# Tuning a minibinder against a bacterial single-stranded DNA-binding protein

The target was a bacterial single-stranded DNA-binding protein: MKNLNRFQFIGNLTKDTELRYTAKSTPIAIFDIAVNWSYKEQESGEVKEYTDFFRIKVWGKAAENAAKFLGKGSQVFVEGSMRNTQYESNGQKVYGIDYIAENIQYLNTKSPASSPAAAGNEN

The starting design was an 80-residue minibinder: MTEKEAKELKSKLVSIMKKNGLTKKDFLVNYKVFSDGGAAVAFYDKNGDFISYDKDKAYYKNKEYTLEEFVEELIKLRDQ

Structure prediction before any mutation:
Amino acid sequence: MKNLNRFQFIGNLTKDTELRYTAKSTPIAIFDIAVNWSYKEQESGEVKEYTDFFRIKVWGKAAENAAKFLGKGSQVFVEGSMRNTQYESNGQKVYGIDYIAENIQYLNTKSPASSPAAAGNEN
Amino acid sequence: MTEKEAKELKSKLVSIMKKNGLTKKDFLVNYKVFSDGGAAVAFYDKNGDFISYDKDKAYYKNKEYTLEEFVEELIKLRDQ
């Protein structure tokens, strides 16, 4: 039996990409994107709206690239797969979902405030 | 950012907009608190275009604006 596990978002970063390294020096980047939905109620003319926020994780070289180019306000198309997460805290199970990016298209980029632009230009 | 910081940022942005004659019809500010900690804030014009506001500057429709310039852009949009 064949299954599908995919997400696709277009949205804007709400903060600069955060870059971390594991104990084995594997890069991981984390960024949050806002994806809005709004509509105007026809009778009242009132705009009804909500914003979904997704925390995206990306590994490896793509993580380092995201940290270099994706600052707050950048727009991306991101796709990948979701993973259930579970851990125990104080005897209780805590459940979540990781959104793991497998493809990121940089639709409009703004350099992070702490970007080492000089390092990228030096050579 | 913390939940407290997100609430304060939302309140600050709403206050700035209202002081300049803009109402809830002219902009949107939302925030979310993540289950694994931290929060995020999103800011949009009335058409759903994203506004990146930081340290009294706005990145909006691929341009950087001062606060005054950005507020004028929202006023122009309202008056269209």
């Amino acid at each position: 039996m064949k299954n599908l596990n995919r997400f696709q978002f277009i949205g804007n970063l709400t903060k600069d990409t955060e870059l971390r390294y594991t104990a084995k020096s594997t890069p991981i980047a984390i960024f949050d994107i806002a994806v809005n939905w709004s509509y105007k109620e026809q009778e009242s003319g009132e705009v009804k709206e909500y914003t979904d926020f997704f925390r995206i994780k990306v590994w490896g070289k793509a993580a380092e690239n995201a940290a270099k180019f994706l600052g707050k306000g950048s727009q991306v198309f991101v796709e990948g797969s979701m993973r259930n997460t579970q851990y125990e805290s104080n005897g209780q199970k805590v459940y979540g979902i990781d959104y793991i990016a497998e493809n990121i298209q940089y639709l409009n980029t703004k350099s992070p405030a702490s970007s080492p632009a000089a390092a990228g230009n030096e050579n | 950012m913390t939940e407290k910081e997100a609430k304060e940022l939302k309140s600050k942005l709403v206050s700035i907009m209202k002081k300049n004659g803009l109402t809830k019809k002219d902009f949107l500010v939302n925030y979310k608190v993540f289950s694994d900690g931290g929060a995020a804030v999103a800011f949009y014009d009335k058409n759903g275009d994203f506004i990146s506001y930081d340290k009294d500057k706005a990145y909006y429709k691929n341009k950087e604006y001062t606060l005054e310039e950005f507020v004028e852009e929202l006023i122009k949009l309202r008056d269209q």

All structures and outcomes described here were predicted by computer, and none has been tested in the lab.

## The central strands and their flanks

The first variant was F34W+Y44F. The binder's F34, on strand 1, lay against target D32, F53, F54 and R55, while its Y44, on strand 2, touched target N36 and T51. Set against the starting design, the variant was predicted to be a stronger binder, and it became the reference, the best design so far and the base for further replacements. W34 kept the same neighbors and F44 added target A34, although a few contacts elsewhere were lost. A broader ring at 34 and a less polar one at 44 may have fitted better, but their contributions could not be separated.

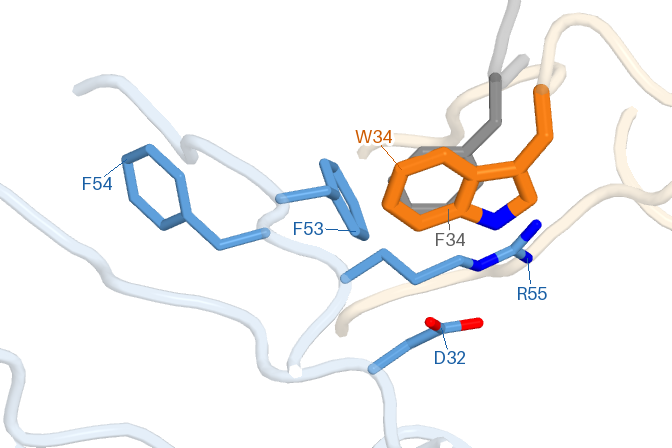
F34W beside target D32, F53, F54 and R55, with the old side chain in gray, the new one in orange and target residues in blue. Only one of the repeated predictions is pictured each time, with dashes for its possible hydrogen bonds; the description keeps to bonds found in a majority of the models.

W34Q+N62Y changed that tryptophan along with a loop asparagine that hydrogen-bonded to target N108. With these replacements, the binder was expected to bind far worse than the reference. It could not be placed reliably on the target, so there were no new contacts to read. Losing the aromatic surface at 34 was one plausible cause.

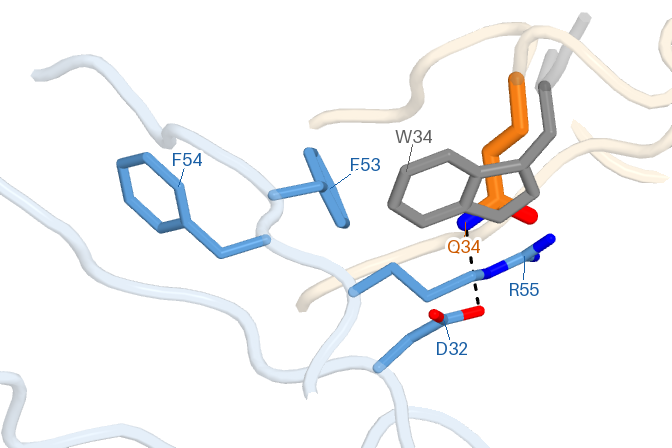
W34Q with target D32, F53, F54 and R55.

Next came G38D+Y59D. The binder's G38, on strand 2, had no consistent partner, and its Y59, on strand 4, rested against target K110. Predicted affinity stood above that of the reference, and both replacements were carried forward. D38 formed salt bridges with target K15 and R55, while D59 formed one with target K110, which also gained a hydrogen bond from binder N62. Pairing acids with these basic side chains probably outweighed the cost of bringing D38 near the target's negatively charged D32.

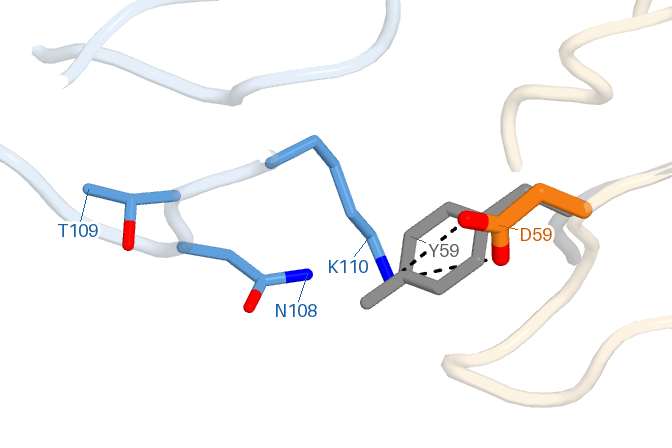
Y59D with target N108, T109 and K110.

D38N+F44L altered the aspartate that bridged target K15 and R55 and the ring that touched target A34 and N36. The variant was modelled as a much weaker binder than the reference. The neutral N38 only grazed the basic pair, and L44 kept target N36 but lost A34. Either the missing charge or the smaller hydrophobic surface could have been responsible.

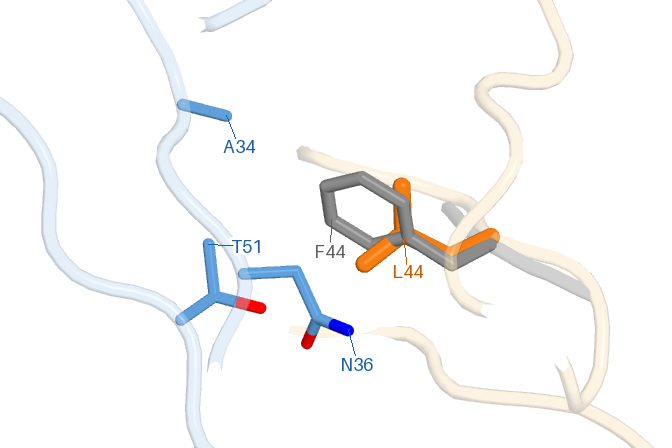
F44L with target A34, N36 and T51.

S35M+N62W involved two binder loops, where S35 brushed target Y87 and N62 hydrogen-bonded to target N108 and K110. The binder was predicted to bind far worse with this pair. M35 reached target V94, but W62 found no lasting contact. The new hydrophobic contact may have been a poor trade for the asparagine's hydrogen bonds.

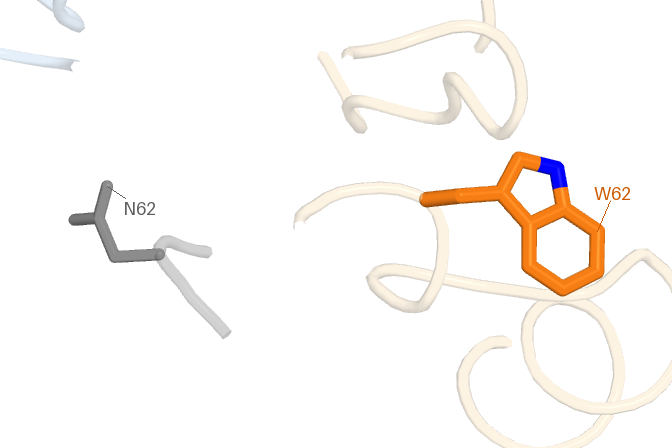
N62W, with the old binder laid onto the new pose and no target residue close enough to draw.

In D38A+F50M, the outgoing residues were the acid paired with target K15 and R55 and a loop phenylalanine lying against target N12 and G73. Computed affinity fell far below that of the reference. No dependable binding arrangement emerged. The result agreed with a need for charge at 38, though removing the ring at 50 could also have mattered.

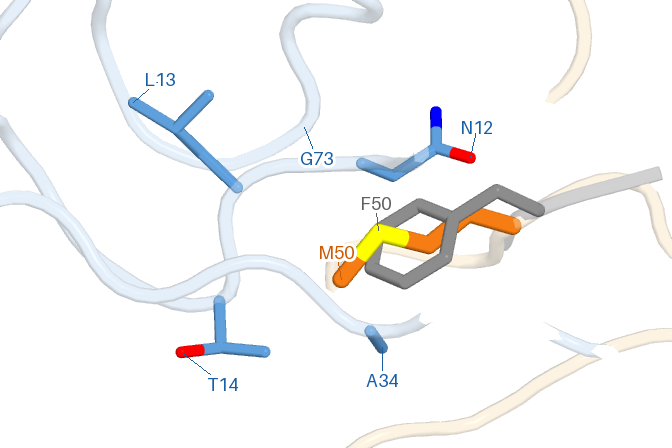
F50M with target N12, L13, T14, A34 and G73.

S52Q changed a small serine on binder strand 3 that only skimmed target K72 and G73. Compared with the reference, this was a weaker predicted binder. Q52 pressed against target K72 and hydrogen-bonded to the backbone of G73, but the neighboring binder residue, Y53, lost its backbone hydrogen bond to K72. The longer side chain seems to have made its contacts at the expense of a more useful one.

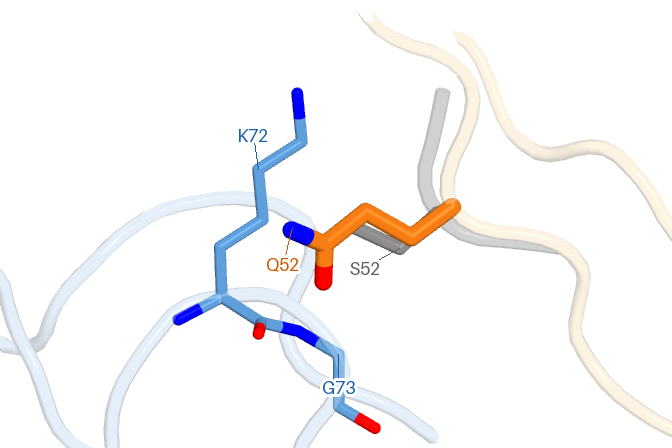
S52Q with target K72 and G73.

## Strand 1 and the loops

N30D+W34P replaced two residues on binder strand 1. N30 touched and hydrogen-bonded to target T51, and W34 covered target D32, F53, F54 and R55. With both changed, the binder was expected to bind far worse. D30 only grazed target T51 and F53, P34 scarcely reached target R55, and binder D38 lost its salt bridge to that arginine. Proline lacks both a broad ring surface and the backbone NH used in strand pairing, which made it a suspect.

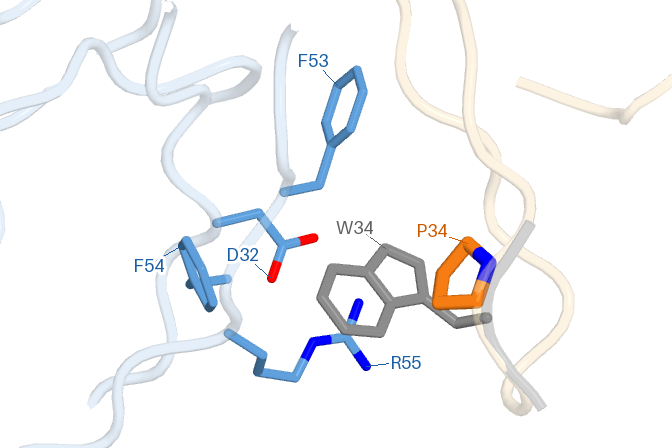
W34P with target D32, F53, F54 and R55.

N30D was then made alone, again replacing the asparagine bonded to target T51. Predicted affinity rose above that of the reference, and this variant took its place. D30 made only glancing contact with target T51 and F53, while binder L28 settled against T51. These contacts did not clearly explain the gain, but the result pointed to W34P as the damaging half of the previous pair.

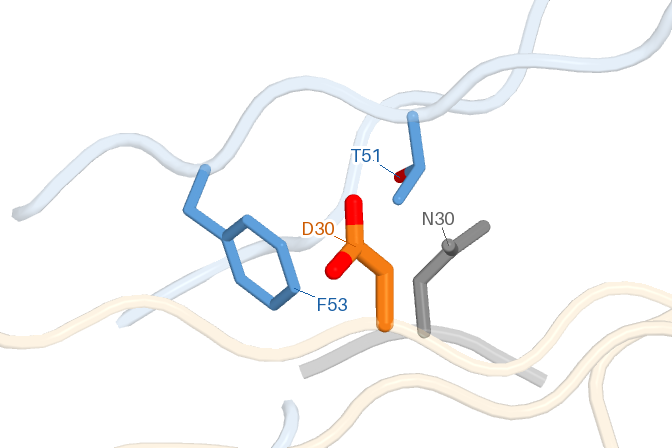
N30D with target T51 and F53.

D30M+N62Q exchanged that lightly engaged aspartate and the asparagine bonded to target N108 and K110. The variant was computed to be a far weaker binder than the new reference. M30 lay against target Y50, T51 and F53, whereas Q62 hardly met N108 or K110. Glutamine carries the same amide one carbon farther out, so the loop's hydrogen bonds may depend on exact reach, although losing D30 could also have hurt.

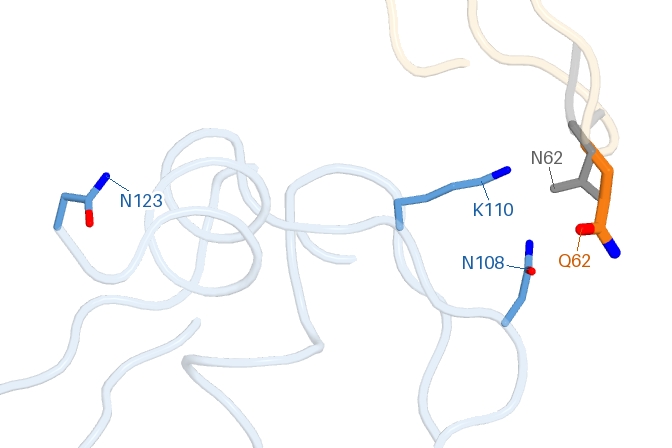
N62Q with target N108, K110 and N123.

Y31V replaced a strand 1 tyrosine that had only marginal contact with target F53. The binder was predicted to bind about equally well, and the reference was kept. V31 was just as marginal, while binder D30 gained hydrogen bonds to target T51 and binder L28 lost touch with it. The side chain at 31 apparently contributed little to the interface.

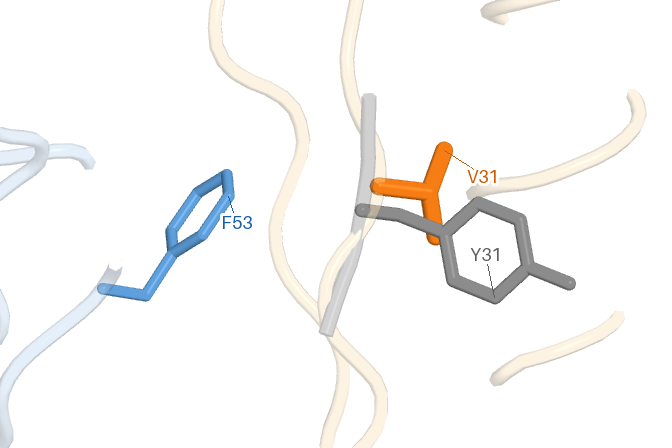
Y31V with target F53.

K55Y changed a binder loop lysine with no regular partner on the target. Modelled affinity stood below that of the reference. Y55 found no partner either, and binder W34 gained a hydrogen bond to target D32. The contacts did not account for the decline.

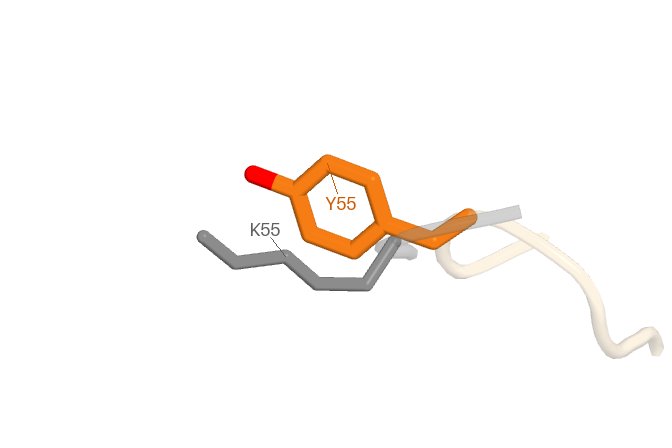
K55Y, with no target residue near enough to draw.

## The aromatic contacts and strand 3

W34D+S52Q altered the tryptophan over target D32, F53, F54 and R55, plus the serine beside target K72 and G73. Against the reference, this was a much weaker predicted binder, with no trustworthy placement on the target. S52Q alone had cost less, so W34D probably added to the damage, perhaps by removing the ring and putting an acid near target D32.

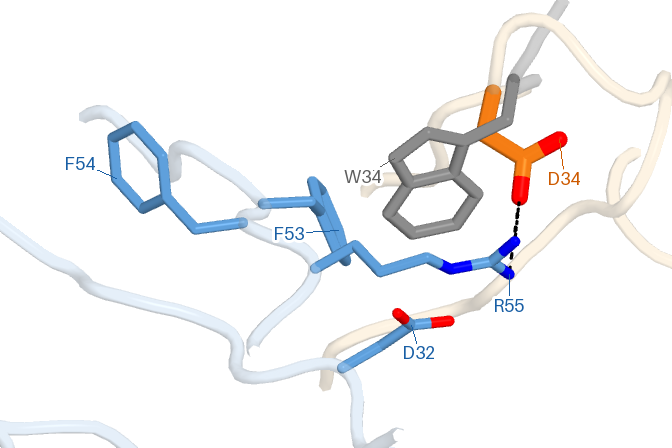
W34D with target D32, F53, F54 and R55.

S52F put an aromatic ring in place of the serine that skimmed target K72 and G73. With it, the binder was expected to bind far worse. F52 leaned on target K72, and binder Y53 again lost its backbone hydrogen bond to that lysine. A polar and a hydrophobic replacement had now broken the same bond, suggesting that size was the problem.

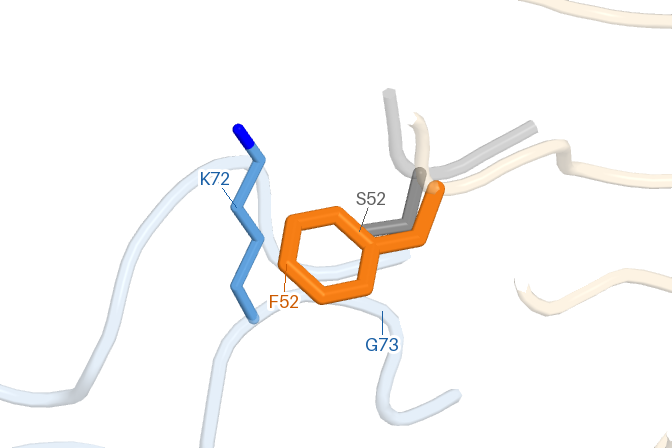
S52F with target K72 and G73.

W34F+F44Y restored the starting residues at both positions. In the reference, W34 touched target D32, F53, F54 and R55, and F44 touched target A34 and N36. Computed affinity dropped below that of the reference. F34 kept the tryptophan's partners, while Y44 traded target A34 for T51, which binder L28 no longer touched. This mirrored the first variant and supported W34 and F44 as a pair, without showing which mattered more.

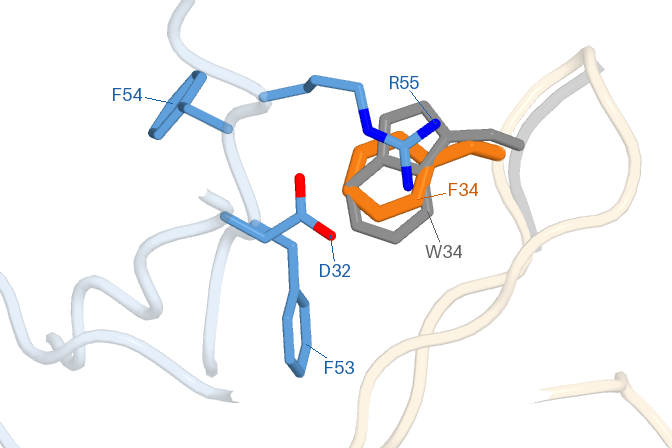
W34F with target D32, F53, F54 and R55.

F44Y+S52H changed the ring on target A34 and N36 together with the serine near target K72 and G73. The variant was predicted to be a far weaker binder. Y44 hydrogen-bonded to the backbone of target A34, and H52 to that of target K72, but binder Y53 lost its own backbone bond to K72. Bulk at 52 was again a likely culprit, with a possible contribution from Y44.

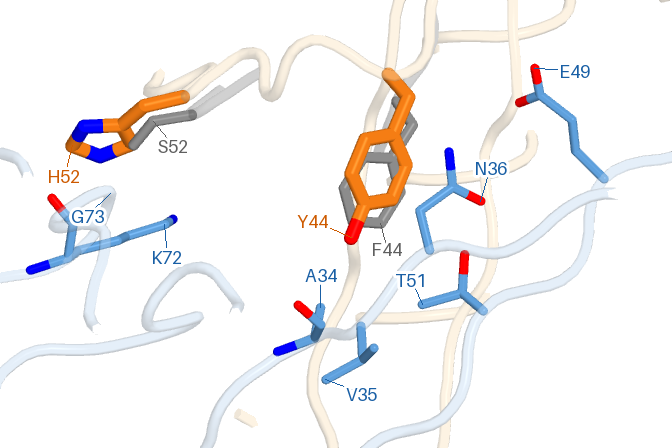
F44Y+S52H with target A34, N36, T51, K72 and G73 among the residues drawn.

## Along strand 1 and the rim

L28I+N62M replaced a strand 1 leucine lying across target E49, Y50 and T51, and the asparagine bonded to target N108 and K110. With these changes, the binder was modelled to bind far worse. I28 retained only target E49, and M62 touched N108 without hydrogen bonding. Isoleucine's branching close to the backbone may have fitted poorly, and methionine offered no amide to stand in for the asparagine's.

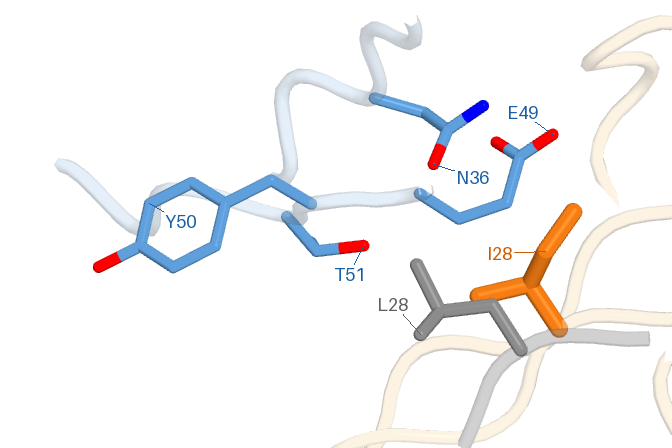
L28I with target N36, E49, Y50 and T51.

S35P changed a loop serine that, in this reference, hydrogen-bonded to target Y87. Predicted affinity stood about level with that of the reference, which stayed in place. P35 only brushed Y87, so the bond was probably worth little, or a stiffer loop made up for it.

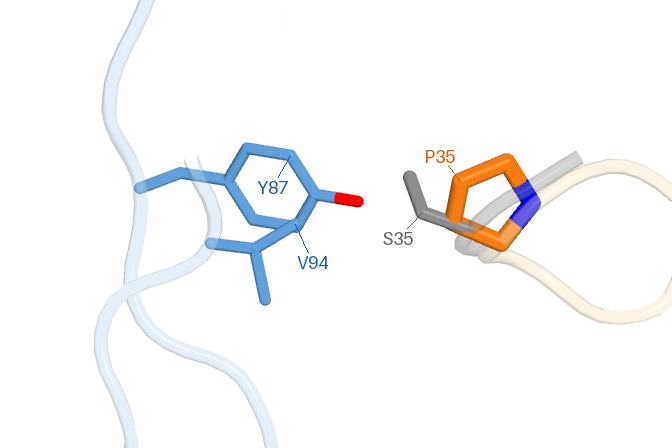
S35P with target Y87 and V94.

K32G+S52D replaced a strand 1 lysine resting on target F53 and the serine next to target K72 and G73. The variant was a much weaker predicted binder than the reference. D52 formed a salt bridge with target K72, but G32 scarcely touched F53, and binder L28 lost target T51. Glycine may have cost both packing and strand stability, though the aspartate's own effect remained unknown.

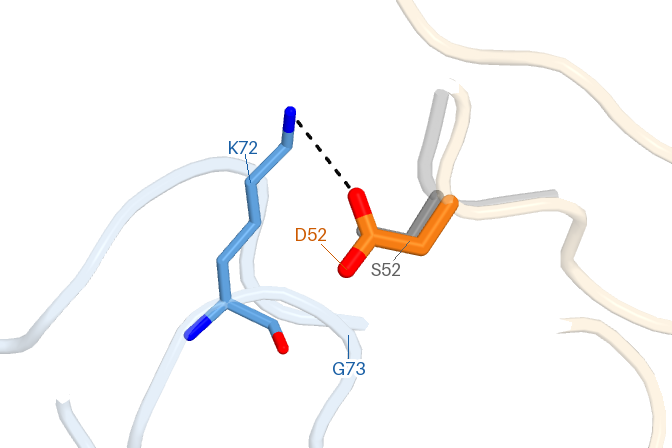
S52D with target K72 and G73.

## The whole interface

The best design carried N30D+F34W+G38D+Y44F+Y59D and was predicted to bind far better than the start, with a confidently modelled interface.

Its sequence was: MTEKEAKELKSKLVSIMKKNGLTKKDFLVDYKVWSDGDAAVAFFDKNGDFISYDKDKADYKNKEYTLEEFVEELIKLRDQ

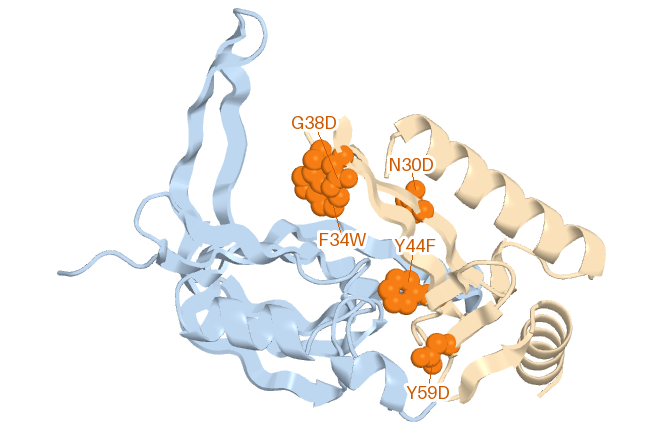
The final complex, with the target in pale blue, the binder in pale orange and side chains that differ from the start as orange spheres.

For this target, the predictions favored aromatic packing flanked by acids. On the binder, that meant tryptophan at 34 against target D32, F53, F54 and R55, together with phenylalanine at 44 against target A34 and N36. Binder L28, K32 and F50 extended the packing. Aspartates at binder positions 36, 38 and 59 met the target's basic K15, R55 and K110, and binder N62 supplied a short amide for target N108 and K110. Most of these preferences came from paired replacements, whereas aspartate at 30 helped on its own, for reasons the contacts left unclear.

The predictions disfavored larger side chains at binder position 52, where serine left the backbone bond between binder Y53 and target K72 intact, and they disfavored tyrosine at binder position 55. They also went against every variant that removed the aromatic ring at 34, the charge at 38 or the asparagine at 62. New contacts were seldom enough to make up for disturbing those already in place.